Mutating an antibody Fv against a Burkholderia DUF1488 family protein

The target was a DUF1488 family protein from an unclassified Burkholderia.

Target sequence: MDRSSLVWAGVPHSSDGVVFQIQVGRGLQRFHIPRSILERAFDLERLASDARQIECFYEHLAPILAVARKARSIAKADTVSLKVADFVRTGSAWTGQDSWVVTR

Starting Fv, with each chain numbered sequentially: VH: EVQLVESGGGVVQPGGSLRLSCVASGFTLHIDPINWVRQAPGKGLEWVAFVLFVINQKYYAESVRGRFTISRDDSKNTVFLQMDSLRPEDTAIYYCAKEDFDVSDSSYEVVLRHWGQGTLVTVSS VL: QSALTQPASVSGSPGQSITISCTGTSSDIIDGAPISWYRQHPGEAPKAIIFDASYRPSGISNRFSGSKFGNTASLTISGLQAEDEADYYCAAIVVGGRWLFGGGTKVTVL

In silico complex, binder last:
């Protein structure tokens, strides 16, 4: 369902993450998810290629789109850059260094 | 360099089948959207189908839904368009095309940047 | 029925400027949707026309420019030349990643 709102996604020439556009309400909104967020929130490897960035984006499409829709309700810009603070980790398993091990 | 080469067109009777191929080079099929676009003789461009293999997302124009199927062979970097139950109105040159994302400081554009040469499908009795 | 309306033909003399319009039949299609333009010479595949100076590909003339206002996109060809005689299509990418093409405009150089 959430995937149906996506119009396009691509890696900008800066190679800094993914820029994408989704339907929000009756309009369209562009977003940018920086490479640093893909690395920190979605386990993208350092020095990842553009191909790996876009693949990582698609592997995590649902949570990224959910955060993007929420971030849009707060910010008014032609392109809304997502921030680390826009991503929420919940659950008792993520309590520090050892929380990474629980996902295995 | 990105290149796309279509093949598999020909002449078939109504109700027949054909399989078109789109051989890609210079990129991999996994993460890039691939579109099929056709053009009937003397007519305009008509979008037919698209695929994004990384999320197994496929869409078909209503005029071909249920009759056309997209698949791939990763060992040959090739997309297939299986066309079944062909009708005279399916007569067209069929192109495969790859999207590209063009960015400037002031604008974002999405364009079907790369096209094959096309392959002709003729459906007649 | 095409969701994008273009004039069937436009003509001009060498050196003139011409404009091709592309109007959405639904305001939601054009508003905010990426619009692109394609030129097709007889017997050839369509070729994308890109207007961004930062990413100027080989073979794209500065004479081509685009604009968008409301539900209408426009392609302008300045300094019209014989090689500009071709069919021109606008297209929009819409929700779900699908493409919609205009009906096409034949440009004639007189």
């Amino acid at each position: 369902m959430d995937r149906s709102s996506l119009v396009w996604a691509g890696v900008p020439h800066s190679s800094d993450g993914v820029v994408f556009q989704i339907q929000v309400g009756r309009g369209l909104q562009r977003f940018h998810i920086p490479r640093s967020i893909l690395e920190r929130a979605f386990d993208l490897e350092r020095l990842a290629s553009d191909a790996r960035q876009i693949e990582c984006f698609y592997e995590h499409l649902a949570p990224i789109l959910a955060v993007a829709r929420k971030a849009r309700s707060i910010a008014k810009a032609d392109t809304v850059s997502l921030k680390v603070a826009d991503f929420v980790r919940t659950g008792s398993a993520w309590t520090g260094q050892d929380s990474w091990v629980v996902t295995r | 360099e990105v290149q796309l080469v279509e093949s598999g067109g020909g002449v078939v009777q109504p109700g027949g089948s054909l399989r078109l191929s789109c051989v890609a080079s210079g990129f991999t099929l996994h993460i890039d959207p691939i579109n099929w676009v056709r053009q009937a003789p003397g007519k305009g461009l008509e979008w037919v189908a698209f695929v994004l293999f990384v999320i197994n997302q496929k869409y078909y124009a209503e005029s071909v839904r249920g009759r056309f199927t997209i698949s791939r062979d990763d060992s040959k970097n090739t997309v297939f368009l299986q066309m079944d139950s062909l009708r005279p109105e399916d007569t067209a040159i069929y192109y495969c095309a790859k999207e590209d994302f063009d960015v400037s400081d002031s604008s974002y554009e999405v364009v079907l940047r790369h096209w094959g040469q096309g392959t002709l499908v003729t459906v007649s009795s | 029925q095409s969701a994008l309306t273009q004039p069937a033909s436009v003509s001009g003399s060498p050196g003139q400027s011409i404009t091709i319009s592309c109007t959405g039949t639904s305001s939601d299609i054009i508003d905010g949707a990426p619009i692109s333009w394609y030129r097709q010479h007889p017997g050839e595949a369509p070729k994308a026309i890109i207007f961004d100076a930062s990413y100027r590909p080989s073979g794209i003339s500065n004479r081509f420019s685009g604009s968008k206002f409301g539900n209408t996109a426009s392609l302008t060809i300045s300094g019209l030349q014989a090689e500009d005689e071709a069919d021109y299509y606008c297209a929009a990418i819409v929700v779900g990643g699908r493409w919609l093409f205009g009906g096409g405009t034949k440009v004639t150089v007189l």

All structures and effects on binding were computational predictions, and none was measured.

Candidate 1. A quick pass on heavy-chain Phe101Trp/Tyr108Phe predicted much weaker binding than for the starting design. Both positions lay in CDR-H3, where Phe101 had rested against target Trp8 and Gly10, and Tyr108 against Trp8 and Arg30. The candidate could not be placed reliably on the target, so there were no new contacts to compare. The larger indole may have crowded the Trp8 strand, or the tyrosine hydroxyl may have been needed. The starting design remained the current lead.

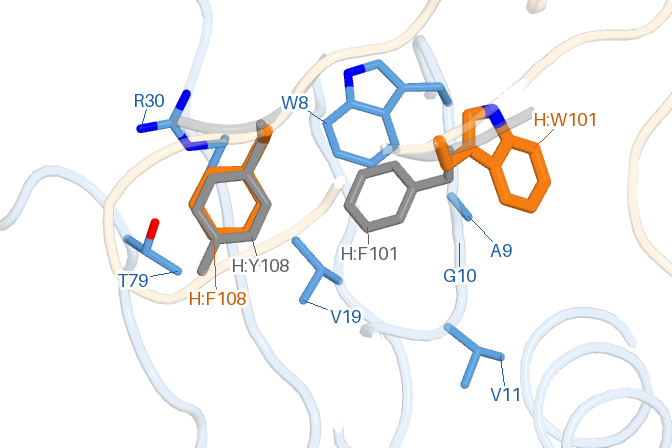
Heavy-chain Phe101Trp/Tyr108Phe near target Trp8, Gly10 and Arg30, with old side chains in gray, new ones in orange and target residues in blue. Throughout, dashed lines are the polar contacts of just the one model drawn; a bond that most other predictions lack is treated as absent in the text.

Candidate 2. Light-chain Gly32Leu/Tyr55Leu was expected to make the Fv a less potent binder than the current lead. In CDR-L1, the backbone of Gly32 had hydrogen-bonded to target Gln21, whereas Leu32 leaned on Gln23 and Arg26. In CDR-L2, Leu55 failed to keep the tyrosine's contact with target His13. Heavy-chain contacts with target Pro12 and Arg30 also went, and the gains, including a salt bridge from heavy-chain Glu109 to Arg30, apparently did not compensate. Adding a side chain where glycine had allowed a close approach may have shifted the Fv. Neither mutation was kept.

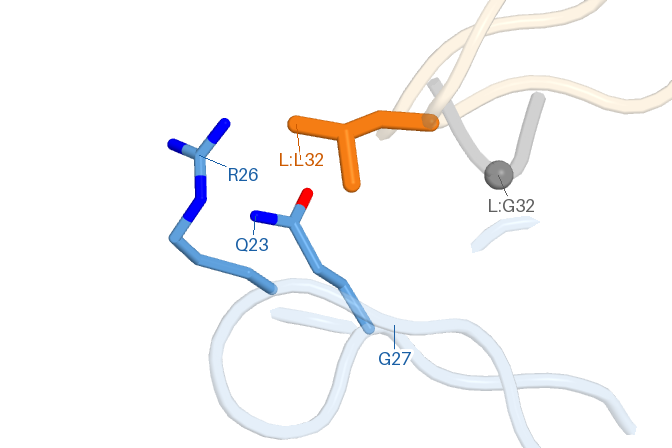
Light-chain Gly32Leu near target Gln23 and Arg26, with the old binder laid onto the new pose.

Candidate 3. This variant carried heavy-chain Val54Ile and light-chain Val95Pro, and the computed verdict was stabilizing for binding. In CDR-H2, the longer Ile54 kept valine's contact with target Tyr58 and also reached Glu55 on the same helix. In CDR-L3, Pro95 kept target Gln23 and traded Ser5 for Val7 and Leu28, two hydrophobic strand residues. Light-chain Gly97 gained a backbone-to-backbone hydrogen bond with target Leu6, perhaps because proline restrained the loop in a suitable shape. Heavy-chain His30 lost its hold on target Glu55. The pair could only be credited jointly, and the candidate became the current lead.

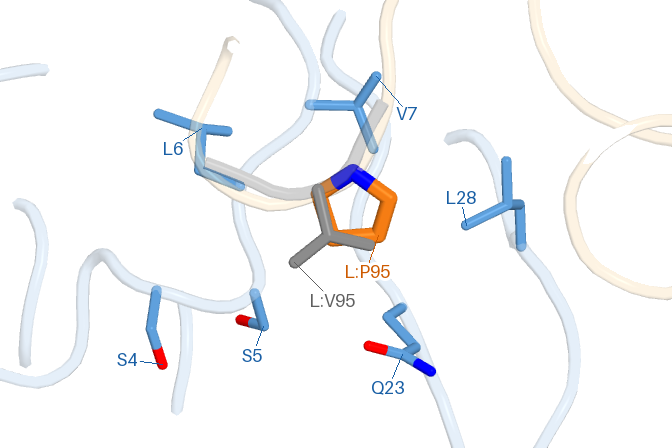
Light-chain Val95Pro near target Ser5, Val7, Gln23 and Leu28.

Candidate 4. Heavy-chain Gln57Met with light-chain Val94Gln seemed, in the prediction, to help binding. Met57 in CDR-H2 lay against target Arg3, as glutamine had. Position 94 in CDR-L3 only grazed target Leu6 and Val7 with either residue, and light-chain Pro95 slipped off Leu28. Methionine could suit the aliphatic stretch of an arginine side chain, but the contacts did not explain the gain. Both mutations went into the current lead.

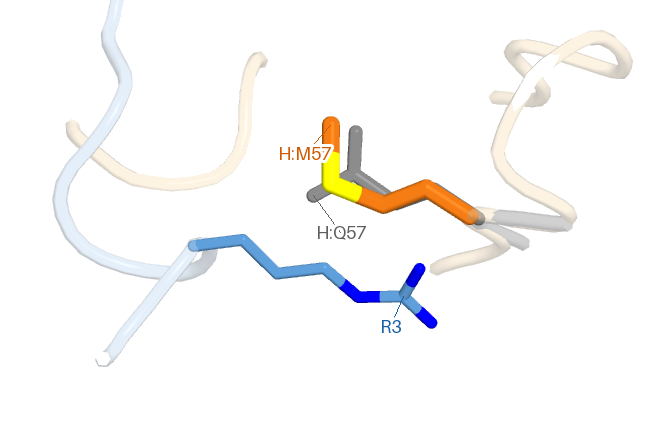
Heavy-chain Gln57Met beside target Arg3.

Candidate 5. Light-chain Ala33Ile/Pro95Arg left the Fv far less potent in modelled binding than the current lead. Ile33 in CDR-L1 settled against target Leu28, which alanine had only brushed, and light-chain Ile30 joined it. However, where Pro95 had touched target Ser5, Val7 and Gln23 in the lead, Arg95 retained only Gln23. The backbone bond from light-chain Gly97 to target Leu6 also disappeared. A flexible, charged residue plausibly could not shape CDR-L3 as proline had, although Ile33 may have shared the blame. Both were dropped.

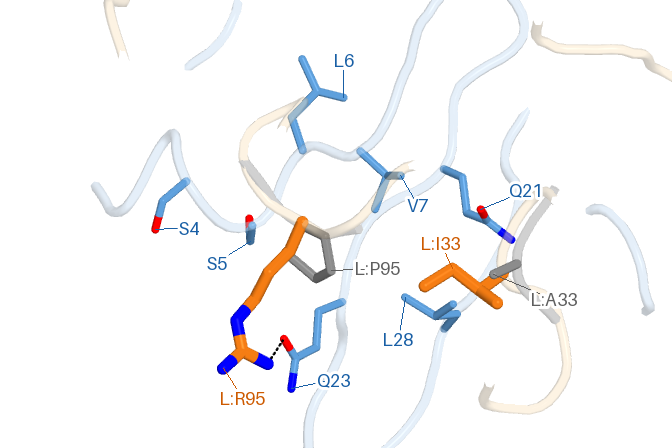
Light-chain Pro95Arg/Ala33Ile near target Ser5, Val7, Gln23 and Leu28.

Candidate 6. For heavy-chain Asp102Arg/Tyr108Ile, the predicted verdict was destabilizing for binding. In the current lead, Asp102 of CDR-H3 had touched and hydrogen-bonded to target His13. Arg102 found no lasting partner, and light-chain Tyr55 lost His13 as well. Ile108 still met target Trp8 and Arg30 but had no hydroxyl to continue the tyrosine's hydrogen bond to Thr79. Each mutation thus removed a polar link to a target loop, a likely reason for the decline. The lead was unchanged.

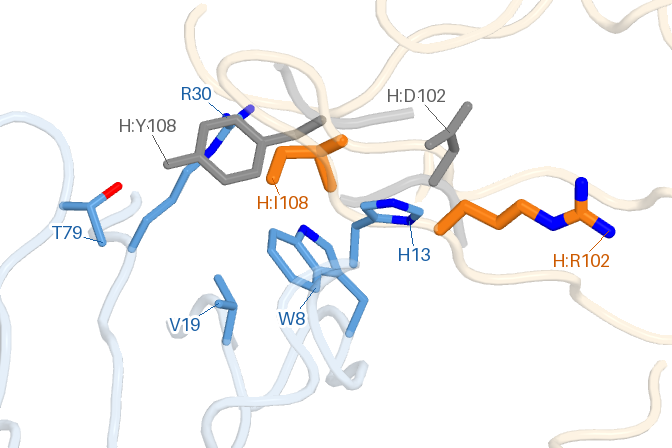
Heavy-chain Tyr108Ile/Asp102Arg near target Trp8, His13, Arg30 and Thr79.

Candidate 7. A first look at light-chain Tyr55His/Pro95Gln suggested a loss of predicted binding. His55, like the earlier leucine, made no stable contact, so tyrosine's reach may have been needed to meet target His13. Gln95 only skimmed target Ser4 and Gln23, giving up proline's closer fit against Ser5, Val7 and Gln23. Light-chain Ile30 again picked up target Leu28, evidently too little to offset these losses. Neither mutation was carried forward.

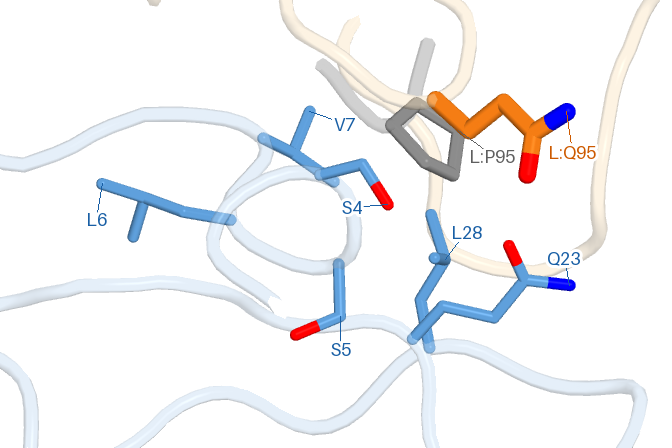
Light-chain Pro95Gln near target Ser4, Ser5, Val7 and Gln23.

Candidate 8. Heavy-chain Ile54Phe with light-chain Pro34Leu was predicted to render the Fv more potent at binding than the current lead. Phe54 covered target Glu55 and Tyr58 and extended to Glu59, a broad ring plausibly suiting this stretch of helix. Leu34 in CDR-L1 contacted target Trp8, as proline had. In the heavy chain, His30 regained its hydrogen bond to target Glu55, Tyr59 bonded to the Ser4 backbone, and Phe101 reached Val11. Meanwhile heavy-chain Ile31 let go of target Glu55, and Val103 of Trp8 and Val19. The two mutations, whose shares could not be separated, entered the current lead.

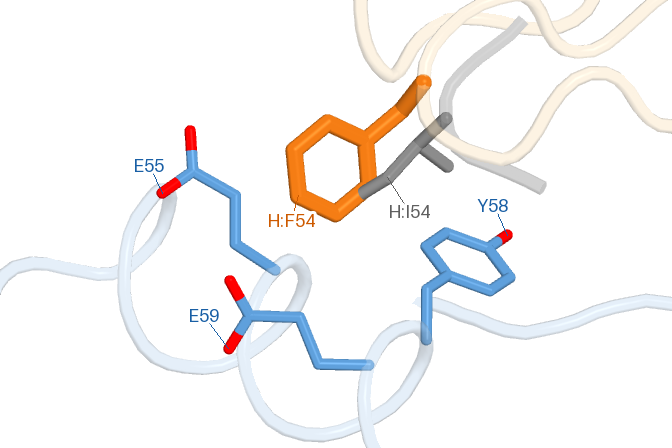
Heavy-chain Ile54Phe beside target Glu55, Tyr58 and Glu59.

Candidate 9. The change was heavy-chain Phe54Val/Phe101Asn, and it was computed to be strongly destabilizing for binding. Val54 hardly reached the target helix, grazing Ala51, Ile54 and Glu55 with no hold on Tyr58 or Glu59. Asn101 just brushed target Ala9 and Gly10, where phenylalanine had spanned Trp8 through Val11. Heavy-chain Ile55 also lost its backbone hydrogen bond to target Arg3. Removing two rings at once probably loosened both patches, and the lead stood.

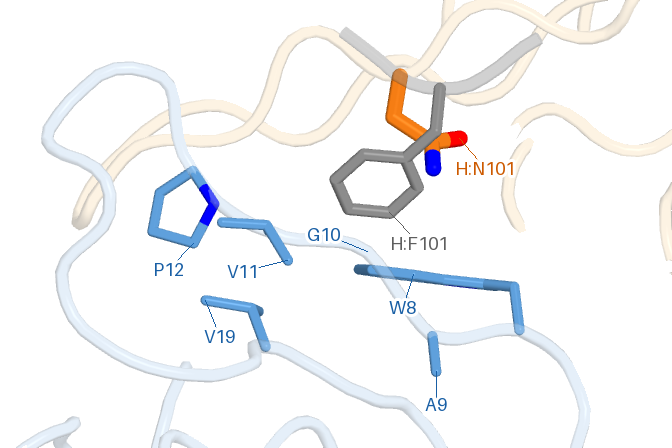
Heavy-chain Phe101Asn beside target Trp8, Ala9, Gly10 and Val11.

Candidate 10. On a quick pass, heavy-chain Asp100Asn/Phe101Asn looked roughly neutral for predicted binding. Position 100 in CDR-H3 had no persistent target contact before or after. Asn101 replaced the ring's packing with a hydrogen bond to the backbone of target Ala9. Heavy-chain Val103 took up target Trp8, Gly10 and Val19, while Tyr108 released Val19. This repacking seemed to make up for the missing ring, which pointed to Phe54Val as the likelier source of the loss in candidate 9. The lead was retained.

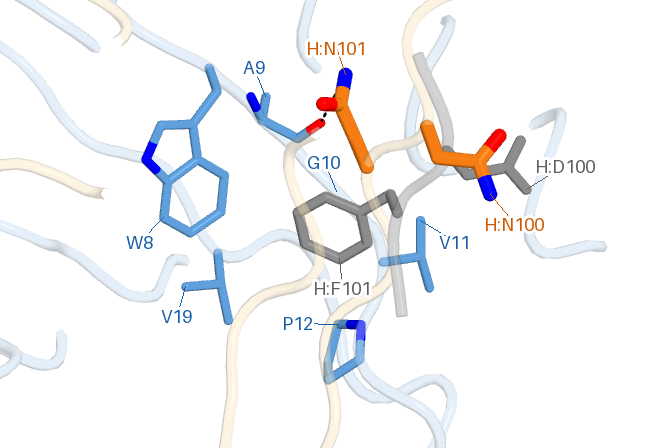
Heavy-chain Phe101Asn/Asp100Asn near target Trp8, Ala9, Gly10 and Val19.

Candidate 11. Heavy-chain Phe101Asn/Ser107Gly was expected to leave the Fv about as potent a binder as the current lead. Neither serine nor glycine at CDR-H3 position 107 engaged the target steadily. Asn101 again bonded to the target Ala9 backbone, and heavy-chain Val103 again covered Trp8, Gly10 and Val19. Seeing this with a different partner mutation suggested that the rearrangement followed from the asparagine, whose amide suited an exposed strand backbone. The mutations were not adopted.

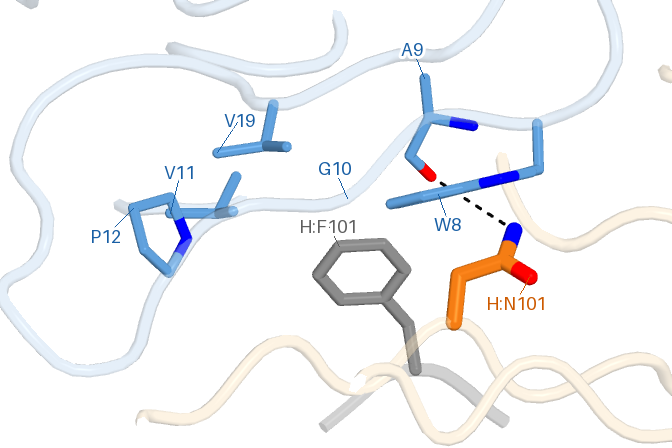
Heavy-chain Phe101Asn near target Trp8, Ala9, Gly10 and Val19.

Candidate 12. This variant combined heavy-chain Asp100Asn and light-chain Ala33Ser, with a modelled verdict of about neutral for binding. Asn100 stayed clear of the target, and Ser33 grazed target Leu28 as alanine had. The unmutated heavy-chain Phe101 nevertheless left target Trp8, Ala9 and Gly10 for Asp50 and Ala51, and formed a backbone-to-backbone hydrogen bond with Val11. That part of CDR-H3 appeared to have more than one comparable arrangement. The lead stayed the same.

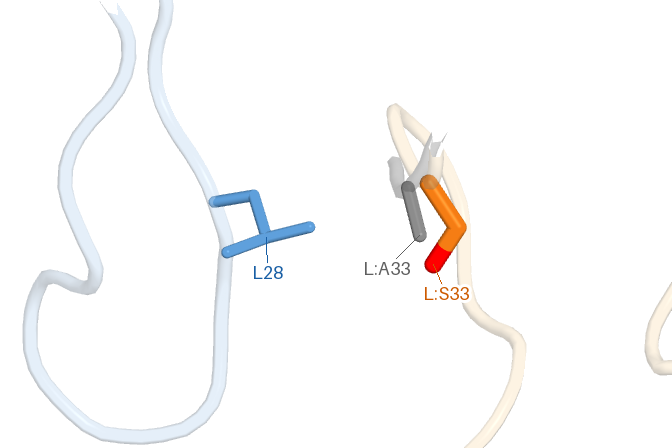
Light-chain Ala33Ser beside target Leu28.

Candidate 13. Heavy-chain Phe101Asn with light-chain Ala33Ser seemed to make little difference to predicted binding. Asn101 once more exchanged ring packing for the bond to target Ala9, and Ser33 remained at the fringe of Leu28. Heavy-chain Val103 gained target Trp8 and Gly10, and His30 sat closer against Glu55. Heavy-chain Tyr108 lost target Val19 and its bond to Thr79, and light-chain Pro95 lost Leu28, which it had regained in the lead. Gains and losses apparently balanced, so the Thr79 bond was probably not essential alone. Neither mutation was kept.

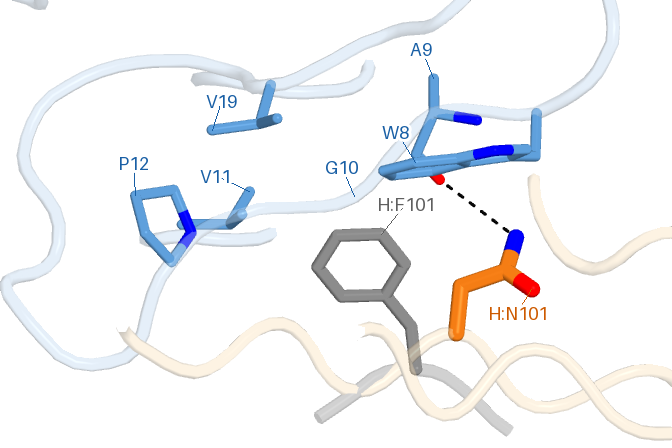
Heavy-chain Phe101Asn alongside the target segment from Trp8 to Pro12.

Candidate 14. Relative to the current lead, heavy-chain Tyr59Leu/Phe101Tyr was predicted to make the Fv a far less potent binder. No dependable bound structure emerged. Tyr59 in CDR-H2 had touched target Ser4 and hydrogen-bonded to its backbone, a bond that a leucine side chain could not supply. Tyr101 added a hydroxyl to a ring that had lain along target Trp8 to Val11. As with tryptophan in candidate 1, the larger residue may not have fitted, though neither was tested alone. The candidate was set aside.

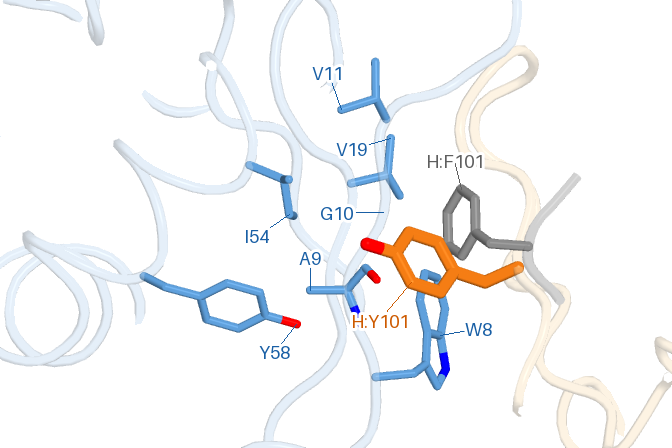
Heavy-chain Phe101Tyr near target Trp8 to Val11, with the variant laid onto the earlier design's pose.

Candidate 15. For heavy-chain Ile55Met with light-chain Pro95Leu, the computed verdict was strongly destabilizing for binding. Met55 in CDR-H2 kept target Tyr58 but lost the backbone bond to Arg3, and heavy-chain Tyr59 came away from Ser4. Leu95 retained target Ser5 and Gln23 but not Val7 or Leu28. A new salt bridge from light-chain Asp52 to target Arg30 did not rescue the candidate. Both mutations seemed to loosen the grip on the target's N-terminal segment, and leucine's showing hinted that position 95 needed proline's shape more than simple hydrophobicity. Both were discarded.

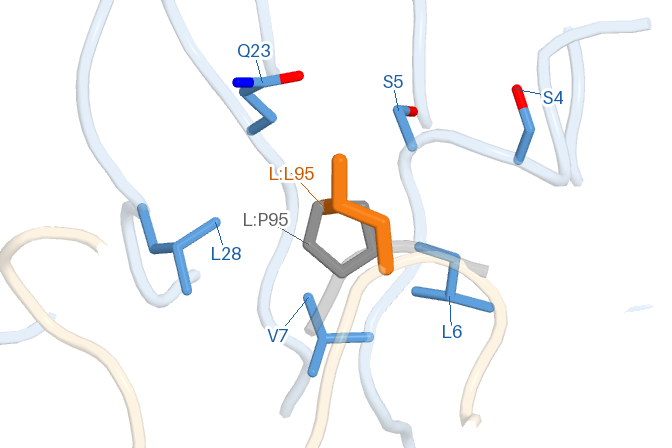
Light-chain Pro95Leu near target Ser5, Val7, Gln23 and Leu28.

The best design overall was candidate 8, with a confidently modelled interface and far better predicted binding than the start. It carried heavy-chain Val54Phe/Gln57Met and light-chain Pro34Leu/Val94Gln/Val95Pro.

Final sequence: VH: EVQLVESGGGVVQPGGSLRLSCVASGFTLHIDPINWVRQAPGKGLEWVAFVLFFINMKYYAESVRGRFTISRDDSKNTVFLQMDSLRPEDTAIYYCAKEDFDVSDSSYEVVLRHWGQGTLVTVSS VL: QSALTQPASVSGSPGQSITISCTGTSSDIIDGALISWYRQHPGEAPKAIIFDASYRPSGISNRFSGSKFGNTASLTISGLQAEDEADYYCAAIQPGGRWLFGGGTKVTVL

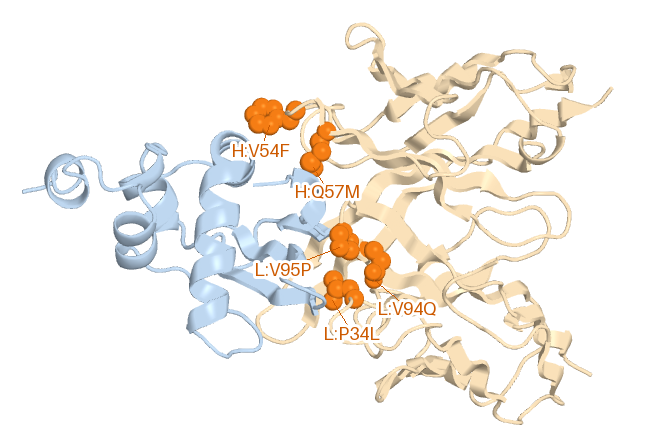
The whole final complex, with the target in pale blue, the binder in pale orange and side chains that differ from the start as orange spheres.

Because mutations came in pairs, preferences at single positions remained inferences. On the target helix from Ala51 to Glu59, the predictions favored a large hydrophobic residue at heavy-chain 54, best of all phenylalanine, supported by heavy-chain Ile31, Leu52 and Ile55 and a hydrogen bond from His30. At target Arg3 and Ser4, they favored heavy-chain Ile55, Met57 and the hydrogen-bonding Tyr59. Along target Ser4 to Val7, they favored light-chain Pro95, followed by Gly96 and Gly97 making backbone bonds.

Target Trp8 was surrounded by hydrophobic side chains from heavy-chain Phe101, Tyr108 and Val110 and light-chain Leu34. Heavy-chain 101 could also be asparagine, provided Val103 filled in. The predictions further favored heavy-chain Asp102 and light-chain Tyr55 near target His13, and light-chain Gly32 at Gln21. Small changes at heavy-chain 100 and 107 and light-chain 33 appeared harmless. The predictions argued against shrinking heavy-chain 54, enlarging 101, reversing the charge at 102, replacing Tyr59 or Tyr108, or giving up light-chain Pro95.